# Designing a minibinder for the protease stability complex PrcB-like protein

The target is the protease stability complex PrcB-like protein from Flavobacteriia.

Target sequence: MKMFALLLTVLLQGCSSDGNQESRVIDAVLIGKGNLYGNGDENIPRQNVVIYSPADWSLLMQKMDTRNPVSNSFSETNIDFNAFQIIAVFDEIKGNGGHTIDITQVAENEATIVVTLQNLNTGGGTSVKTQPFHIVKIPKSKKPVLFR

Starting binder sequence: QAQVFVPSANDRFYAYVDVNDDNEEEILELLRSAAAAGDERLFRAVVDAIRARGLSATFRRFDQ

In silico complex, binder last:
Amino acid sequence: MKMFALLLTVLLQGCSSDGNQESRVIDAVLIGKGNLYGNGDENIPRQNVVIYSPADWSLLMQKMDTRNPVSNSFSETNIDFNAFQIIAVFDEIKGNGGHTIDITQVAENEATIVVTLQNLNTGGGTSVKTQPFHIVKIPKSKKPVLFR
Amino acid sequence: QAQVFVPSANDRFYAYVDVNDDNEEEILELLRSAAAAGDERLFRAVVDAIRARGLSATFRRFDQ
Repeated sequence: MKMFALLLTVLLQGCSSDGNQESRVIDAVLIGKGNLYGNGDENIPRQNVVIYSPADWSLLMQKMDTRNPVSNSFSETNIDFNAFQIIAVFDEIKGNGGHTIDITQVAENEATIVVTLQNLNTGGGTSVKTQPFHIVKIPKSKKPVLFR
Repeated sequence: QAQVFVPSANDRFYAYVDVNDDNEEEILELLRSAAAAGDERLFRAVVDAIRARGLSATFRRFDQ
């Protein structure tokens, strides 16, 4: 019994594909973070996306700007997708303000980029429907992006 | 539970797949291999095979 448990533990450790456990934090550049106030007219579902092209970026900004010129508040809108890719996260519509969706870390190892998400603020604002979002750019990479 | 985005090496297409702790490594390896080839037909076939296993997987081109 103990010998089989030790072998299983060794096999699990030896079969770990995260042999590239060294990871480093990527400095994600803030593009825009806030709430949409269009009462759902933006037609953006709860989603996490990576944007690899200008066409998808333009479409996202067009949707976000359905009722209010949200992209006017972005730090930049003309993104060089030969050098960067965008990570954009959207929560569901909330019944009040004070909600956030937060990209708290972007880290990479030799195989993967891992994006860590949290809701750091969970209400307590005005009684208005809001949809939290968080958008950053990171250097372009051919690595898969994993949302957690 | 997690979601992964895997871009092709030739910047033409990508996939996104819902994964879990049991299948994450395998799914990543399958898609990464096909993505490195830059062969759309092969990549779509891998995505279709993942879907056939009952997983949520989507193929997209960069310009769609």

Every structure and every effect on binding described here is a computer prediction, not a measurement.

## The binder's first strand and its leading loop

What does changing the binder's phenylalanine 5 to leucine do to affinity for the target? It lowers predicted affinity sharply, so the starting design stays.

Phe5 sits in the binder's first strand. Its ring rests against the target's Asn48, Val49, Val50 and Phe147, while its backbone hydrogen bonds to that of the target's Val145. With leucine, the binder cannot be placed reliably, so there are no new contacts to read. Leucine is hydrophobic too, which suggests that this patch also needs the size or flat face of a ring.

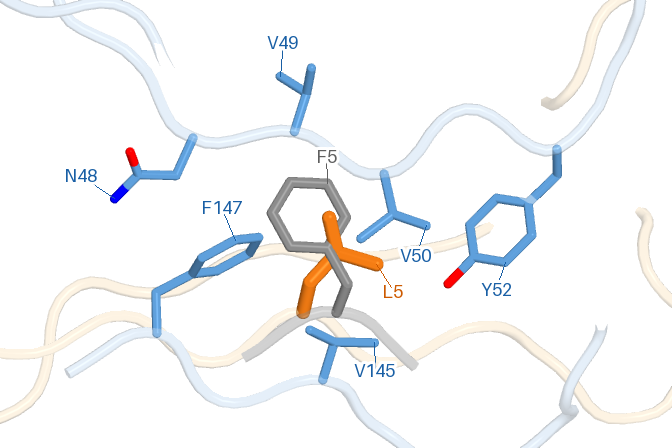
Binder phenylalanine 5 (gray) to leucine (orange), with target residues in blue, including Asn48, Val49, Val50 and Phe147. Each close-up shows one of several predicted models, with close polar atoms joined by dashes; a bond that most other predictions lack is treated as absent in the text.

Is a variant that changes phenylalanine 5 to arginine at least as good as the starting design? No, it is predicted to fall far short and is set aside.

Again, no dependable bound arrangement emerges. Arginine is long, but it would bring a flexible, charged side chain to a largely nonpolar patch, which probably cannot repay the cost of taking that charge out of water.

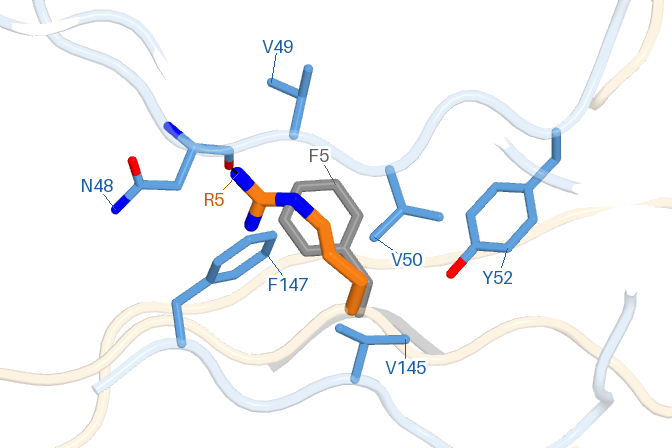
Binder phenylalanine 5 to arginine, with the target's Asn48, Val49, Val50 and Phe147.

Does changing alanine 2 to methionine give a stronger binder, a weaker binder or no change? A stronger binder, by prediction, and it becomes the best design so far.

Ala2, in the loop before the first strand, only grazes the target's Leu146, Phe147 and Arg148. Methionine reaches farther and lies against Leu146 and Arg148. Its flexible, nonpolar chain suits both a leucine and the hydrocarbon stem of an arginine. That gain apparently outweighs the binder's Val4 loosening its contact with Leu146.

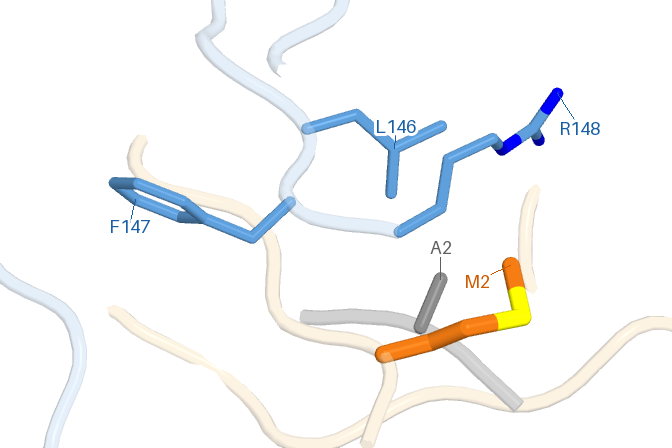
Binder alanine 2 to methionine, beside the target's Leu146, Phe147 and Arg148.

With Met2 in place, in which direction does phenylalanine 5 to arginine shift affinity? Downward: it is expected to drop steeply, and Phe5 stays.

The ring's contacts with the target's Asn48, Val49, Val50 and Phe147 once more give way to an uncertain placement. The added contact at position 2 does not seem able to compensate.

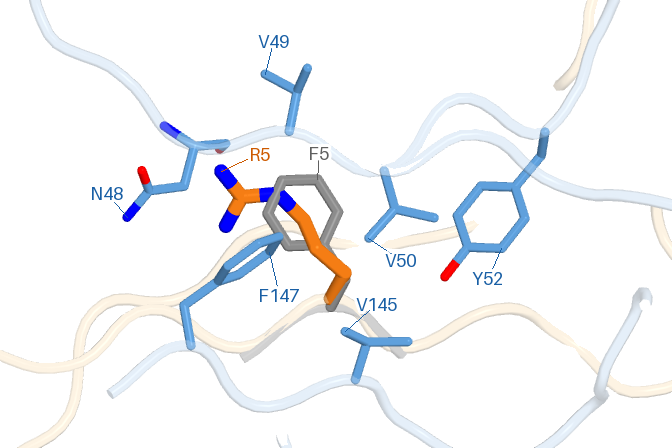
Binder phenylalanine 5 to arginine, laid onto the earlier design's pose near the target's Val49, Val50 and Phe147.

## The binder's loops and second strand

Is the aspartate 63 to serine variant a weaker or stronger partner for the target? Apparently neither: predicted binding is about the same, and the mutation is not kept.

Asp63, in the binder's tail, has no lasting contact with the target. Serine hydrogen bonds to the target's Asp56, but the binder's Arg60 loses its salt bridge to that residue, and the binder's Phe62 loses a backbone hydrogen bond to the target's Ser53. The gain and losses may roughly cancel.

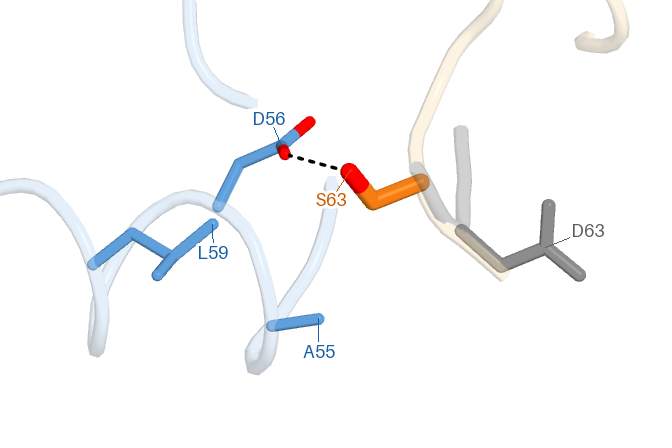
Binder aspartate 63 to serine, with the target's Ala55, Asp56 and Leu59.

What does alanine 9 to serine do to affinity? Nothing meaningful: computed affinity holds steady, and Ala9 remains.

This binder loop residue hydrogen bonds to the target's Lys142 through its backbone. Serine does the same, and its hydroxyl adds no new contact, which probably explains the indifference.

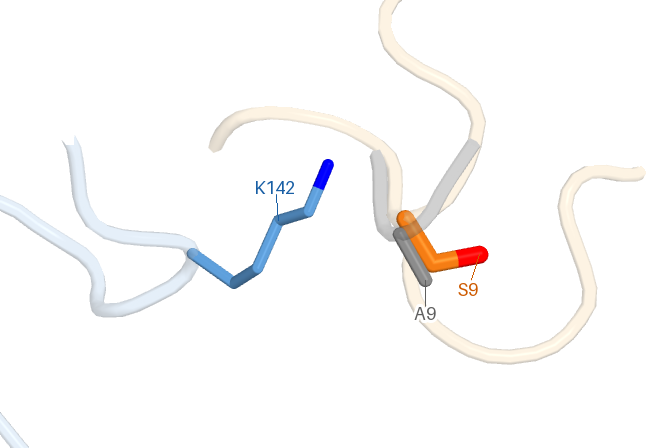
Binder alanine 9 to serine, next to the target's Lys142.

Does the tyrosine 14 to leucine variant at least match the best design so far? No, its predicted binding falls short, so Tyr14 stays.

From the binder's second strand, Tyr14 leans on the target's Tyr52 and hydrogen bonds to the target's Asp56. Leucine still touches Tyr52 but has neither an aromatic face nor a hydroxyl, and either absence could matter. Elsewhere, the binder's Val4 regains contact with the target's Leu146, while its Phe62 loses the bond to the target's Ser53.

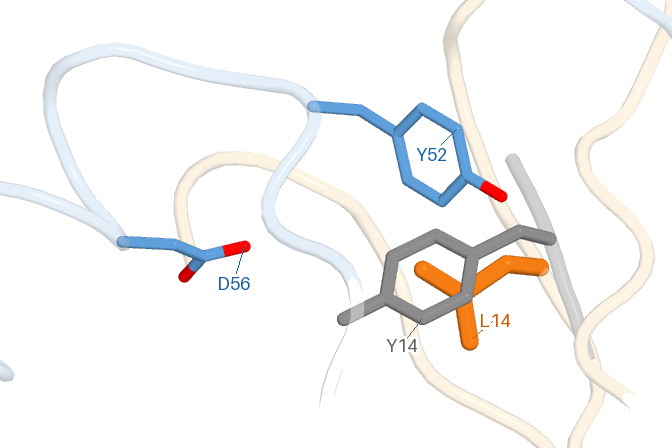
Binder tyrosine 14 to leucine, with the target's Tyr52 and Asp56.

## Around the target's Leu146 and Arg148

Where does methionine 2 to isoleucine belong: stronger, weaker or unchanged? It is predicted to bind more weakly and is dropped.

Isoleucine still meets the target's Leu146 and Arg148, but other contacts rearrange. The binder's Phe5 leaves the target's Asn48, Val49 and Phe147 for Tyr52 and Val145, and the binder's Tyr16 gains a hydrogen bond to the backbone of the target's Val50. Isoleucine branches close to the backbone and may fit only by drawing Phe5 out of its preferred seat.

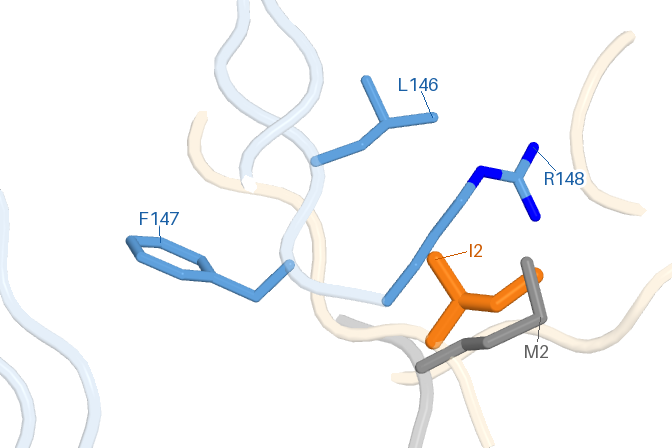
Binder methionine 2 to isoleucine, with the old binder laid onto the new pose beside the target's Leu146, Phe147 and Arg148.

Which way does methionine 2 to arginine move affinity? Downward, according to the prediction, so Met2 is retained.

Methionine lies against the target's Leu146 and Arg148, whereas arginine lies against Leu146 and Phe147 and brings its positive charge close to Arg148. Repulsion between the two arginines is a plausible cause.

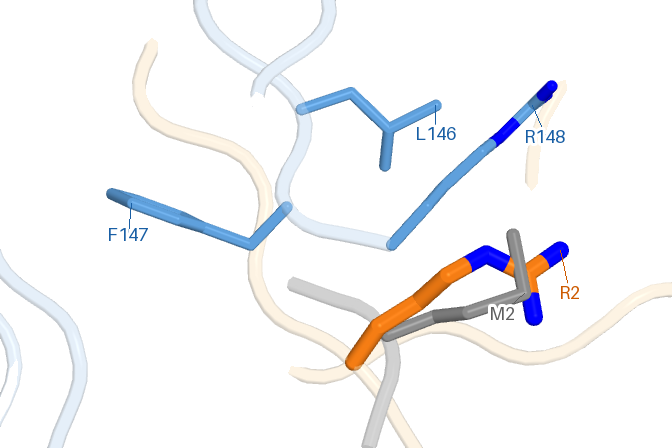
Binder methionine 2 to arginine, with the target's Leu146, Phe147 and Arg148.

Does glutamate 24 to aspartate make the binder a weaker or stronger partner? Much weaker, it appears from the prediction, and Glu24 stays.

Glu24 extends from the binder's first helix to touch the target's Leu146 and form a salt bridge with its Arg148. Aspartate has the same charge but is one carbon shorter, and it holds neither contact. The binder shifts on the target, and its Met2 comes away from Arg148. The charge seems useful only with enough reach.

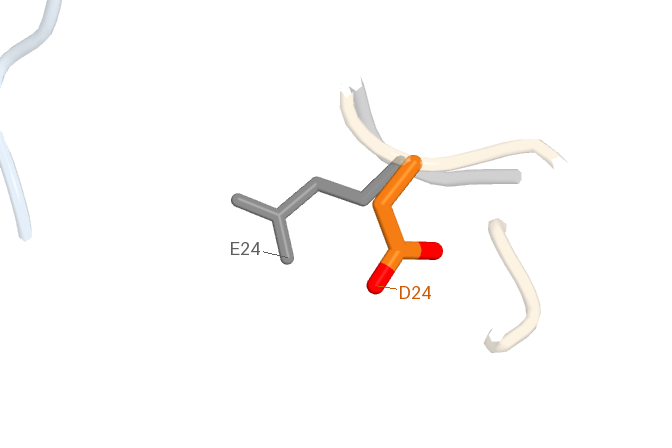
Binder glutamate 24 to aspartate, with the old binder laid onto the new pose and no target residue close enough to draw.

## The target's surface from Asn48 to Asp56

What does tyrosine 14 to aspartate do to affinity? It lowers modelled affinity greatly and is not carried forward.

Aspartate still touches the target's Tyr52, but the hydrogen bond to the target's Asp56 is gone. The binder's Arg60 also trades its salt bridge with Asp56 for a hydrogen bond to the backbone of the target's Val50. As with leucine, the binder's Val4 regains its contact and Phe62 loses its hydrogen bond. Both replacements remove the ring, and aspartate may fare worse because it also puts negative charge near Asp56.

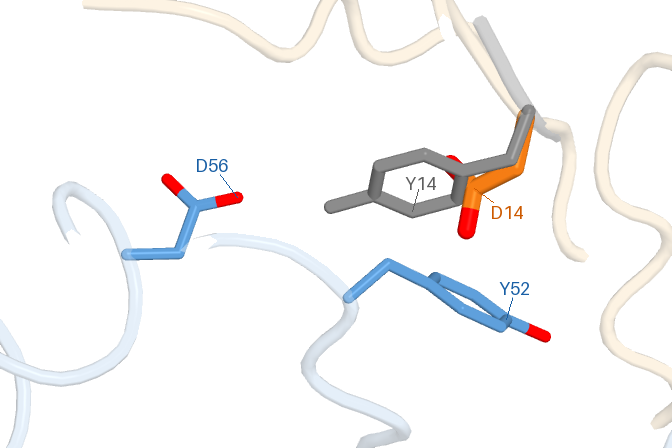
Binder tyrosine 14 to aspartate, with the target's Tyr52 and Asp56.

Does the phenylalanine 5 to tryptophan variant reach the bar set by the best design so far? Yes, and it is predicted to surpass it, so Trp5 is carried forward with Met2.

Tryptophan keeps the contacts with the target's Val49, Val50 and Phe147 and the backbone bond to Val145, though it no longer rests on Asn48. In the binder's tail, Asp63 settles against the target's Ala55, and Phe62 loses its bond to the target's Ser53. These contacts do not clearly explain the gain. Given the leucine and arginine results, a reasonable inference is that the patch prefers an aromatic ring and a broader one covers it better.

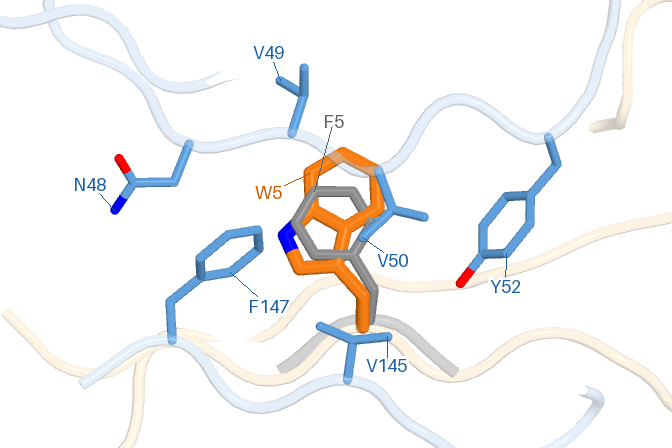
Binder phenylalanine 5 to tryptophan, with the target's Asn48, Val49, Val50, Val145 and Phe147.

## The binder's first and third strands

Should valine 4 to leucine be classed as stronger, weaker or no change? Stronger in predicted binding, and Leu4 joins Met2 and Trp5 in the best design so far.

Val4, in the first strand, only brushes the target's Pro144, Val145 and Leu146. Leucine extends one carbon farther and makes firm contact with Leu146. No other contacts change, so better hydrophobic packing is the likely reason.

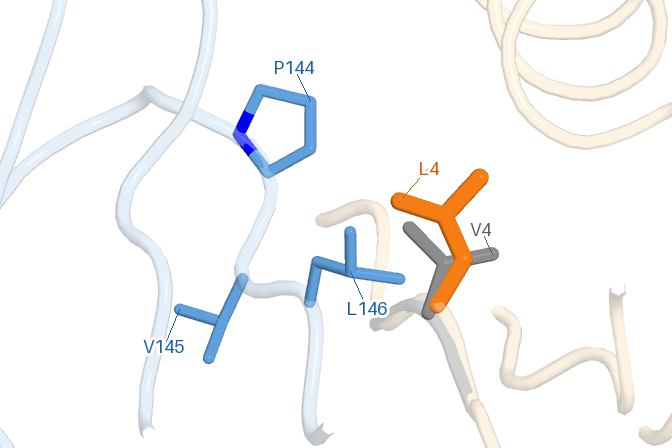
Binder valine 4 to leucine, beside the target's Pro144, Val145 and Leu146.

In which direction does arginine 60 to tyrosine shift affinity? Downward, by a large predicted margin, so Arg60 stays.

Arg60, in the binder's third strand, forms a salt bridge with the target's Asp56. Uncharged tyrosine finds no stable partner. The binder's Gln3 gains contact with the target's Phe147, and its Trp5 hydrogen bonds to the backbone of the target's Asn48, without rescuing the variant. The lost charge pair probably contributes, but may not be the whole cause: the Ser63 variant lost it at no apparent cost, perhaps because serine engaged Asp56 instead.

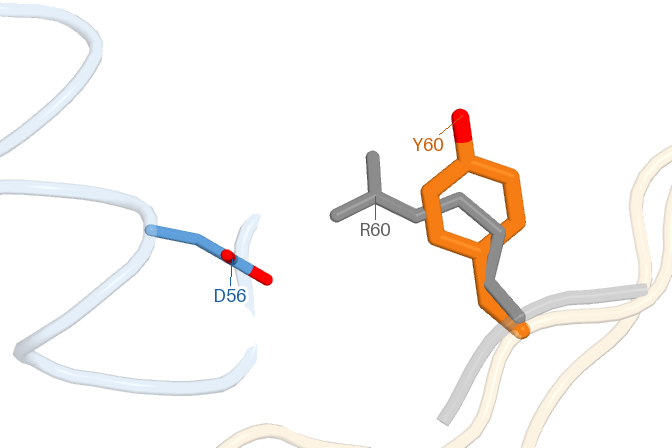
Binder arginine 60 to tyrosine, with the target's Asp56.

Is the glutamine 3 to arginine variant a weaker or stronger partner? Far weaker, the prediction suggests, and Gln3 is kept.

In the first strand, both residues make the same backbone hydrogen bond with the target's Phe147. The only new contact is a hydrogen bond from the binder's Trp5 to the backbone of the target's Asn48. The contacts do not explain so large a drop.

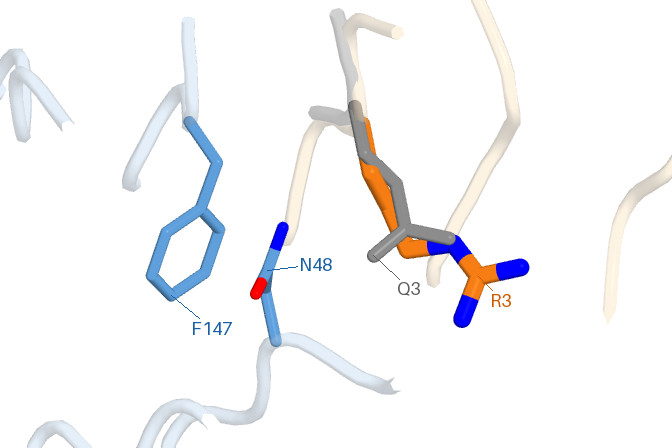
Binder glutamine 3 to arginine, with the target's Asn48 and Phe147.

What does proline 7 to valine do to affinity? It lowers expected affinity sharply, so Pro7 remains.

Pro7, in the first strand, nestles against the target's Tyr52 and Lys142, and valine touches both as well. Farther off, the binder's Phe62 gains contact with the target's Ser53, while its Arg60 loses the salt bridge to the target's Asp56. Proline restricts the backbone, so it may hold a local shape that valine cannot, despite their similar size.

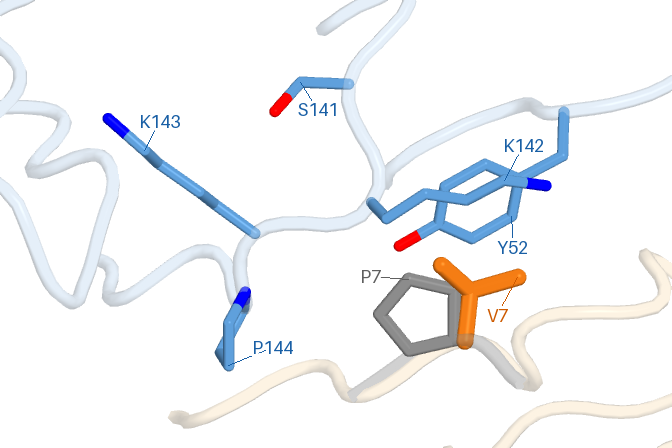
Binder proline 7 to valine, with the target's Tyr52 and the loop from Ser141 to Pro144.

Is the proline 7 to glutamate variant at least the equal of the best design so far? No, it is predicted to bind far more weakly and is discarded.

Glutamate keeps the contact with the target's Tyr52, loses Lys142 and forms a salt bridge with the target's Lys140. The binder's Asp11 loses its own bridge to Lys140, so one charge pair merely replaces another. New contacts from the binder's Tyr14 and Leu28 to the target's Asp56 and Thr112, respectively, do not make up the difference. Two chemically unlike replacements both fare badly, which points to proline's shape and rigidity.

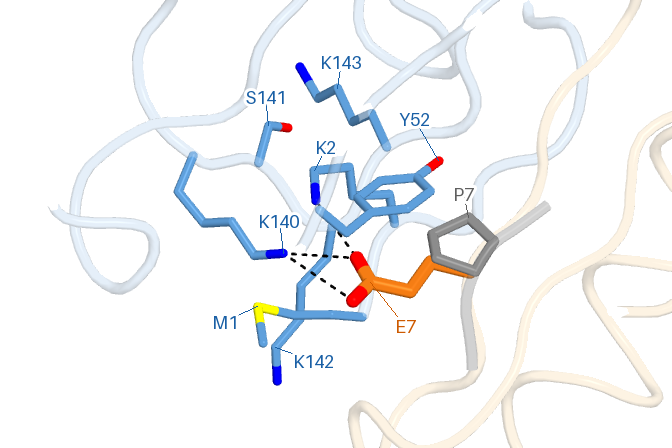
Binder proline 7 to glutamate, with target residues including Tyr52, Lys140 and Lys142.

## The whole interface

The best design overall carries alanine 2 to methionine, valine 4 to leucine and phenylalanine 5 to tryptophan. It is predicted to bind far better than the starting design, and its interface is modelled with confidence.

Final binder sequence: QMQLWVPSANDRFYAYVDVNDDNEEEILELLRSAAAAGDERLFRAVVDAIRARGLSATFRRFDQ

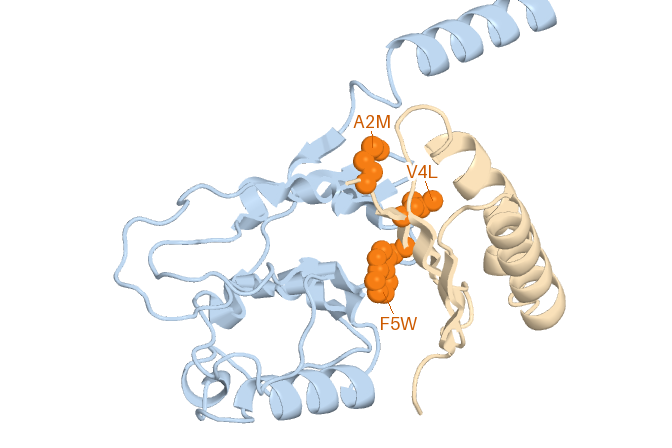
The final complex, with the target in pale blue, the binder in pale orange and the side chains that differ from the start as orange spheres.

The predictions favor a binder whose first strand pairs, through the backbones of positions 3 and 5, with the target's Phe147 and Val145. Position 5 does best with a large aromatic side chain over the target's Val49, Val50 and Phe147. Nonpolar side chains with enough reach suit the target's Leu146: unbranched methionine at position 2 and leucine at position 4. Proline is favored at 7 and tyrosine at 14, both against the target's Tyr52.

Around this core, the predictions favor complementary charges, with the binder's Arg60 facing the target's Asp56. The binder's Asp11 pairs with the target's Lys140 and Lys142, though no variant tests it directly. Glutamate is preferred to aspartate at position 24, although in the final design it is the binder's Asp21 that pairs with the target's Arg148. Serine at 9 or 63 makes little difference.

The predictions argue against leucine or arginine at 5, isoleucine or arginine at 2, arginine at 3, and giving up Pro7, Tyr14 or Arg60. They also suggest keeping positive charge away from the target's Arg148 and added negative charge away from its Asp56.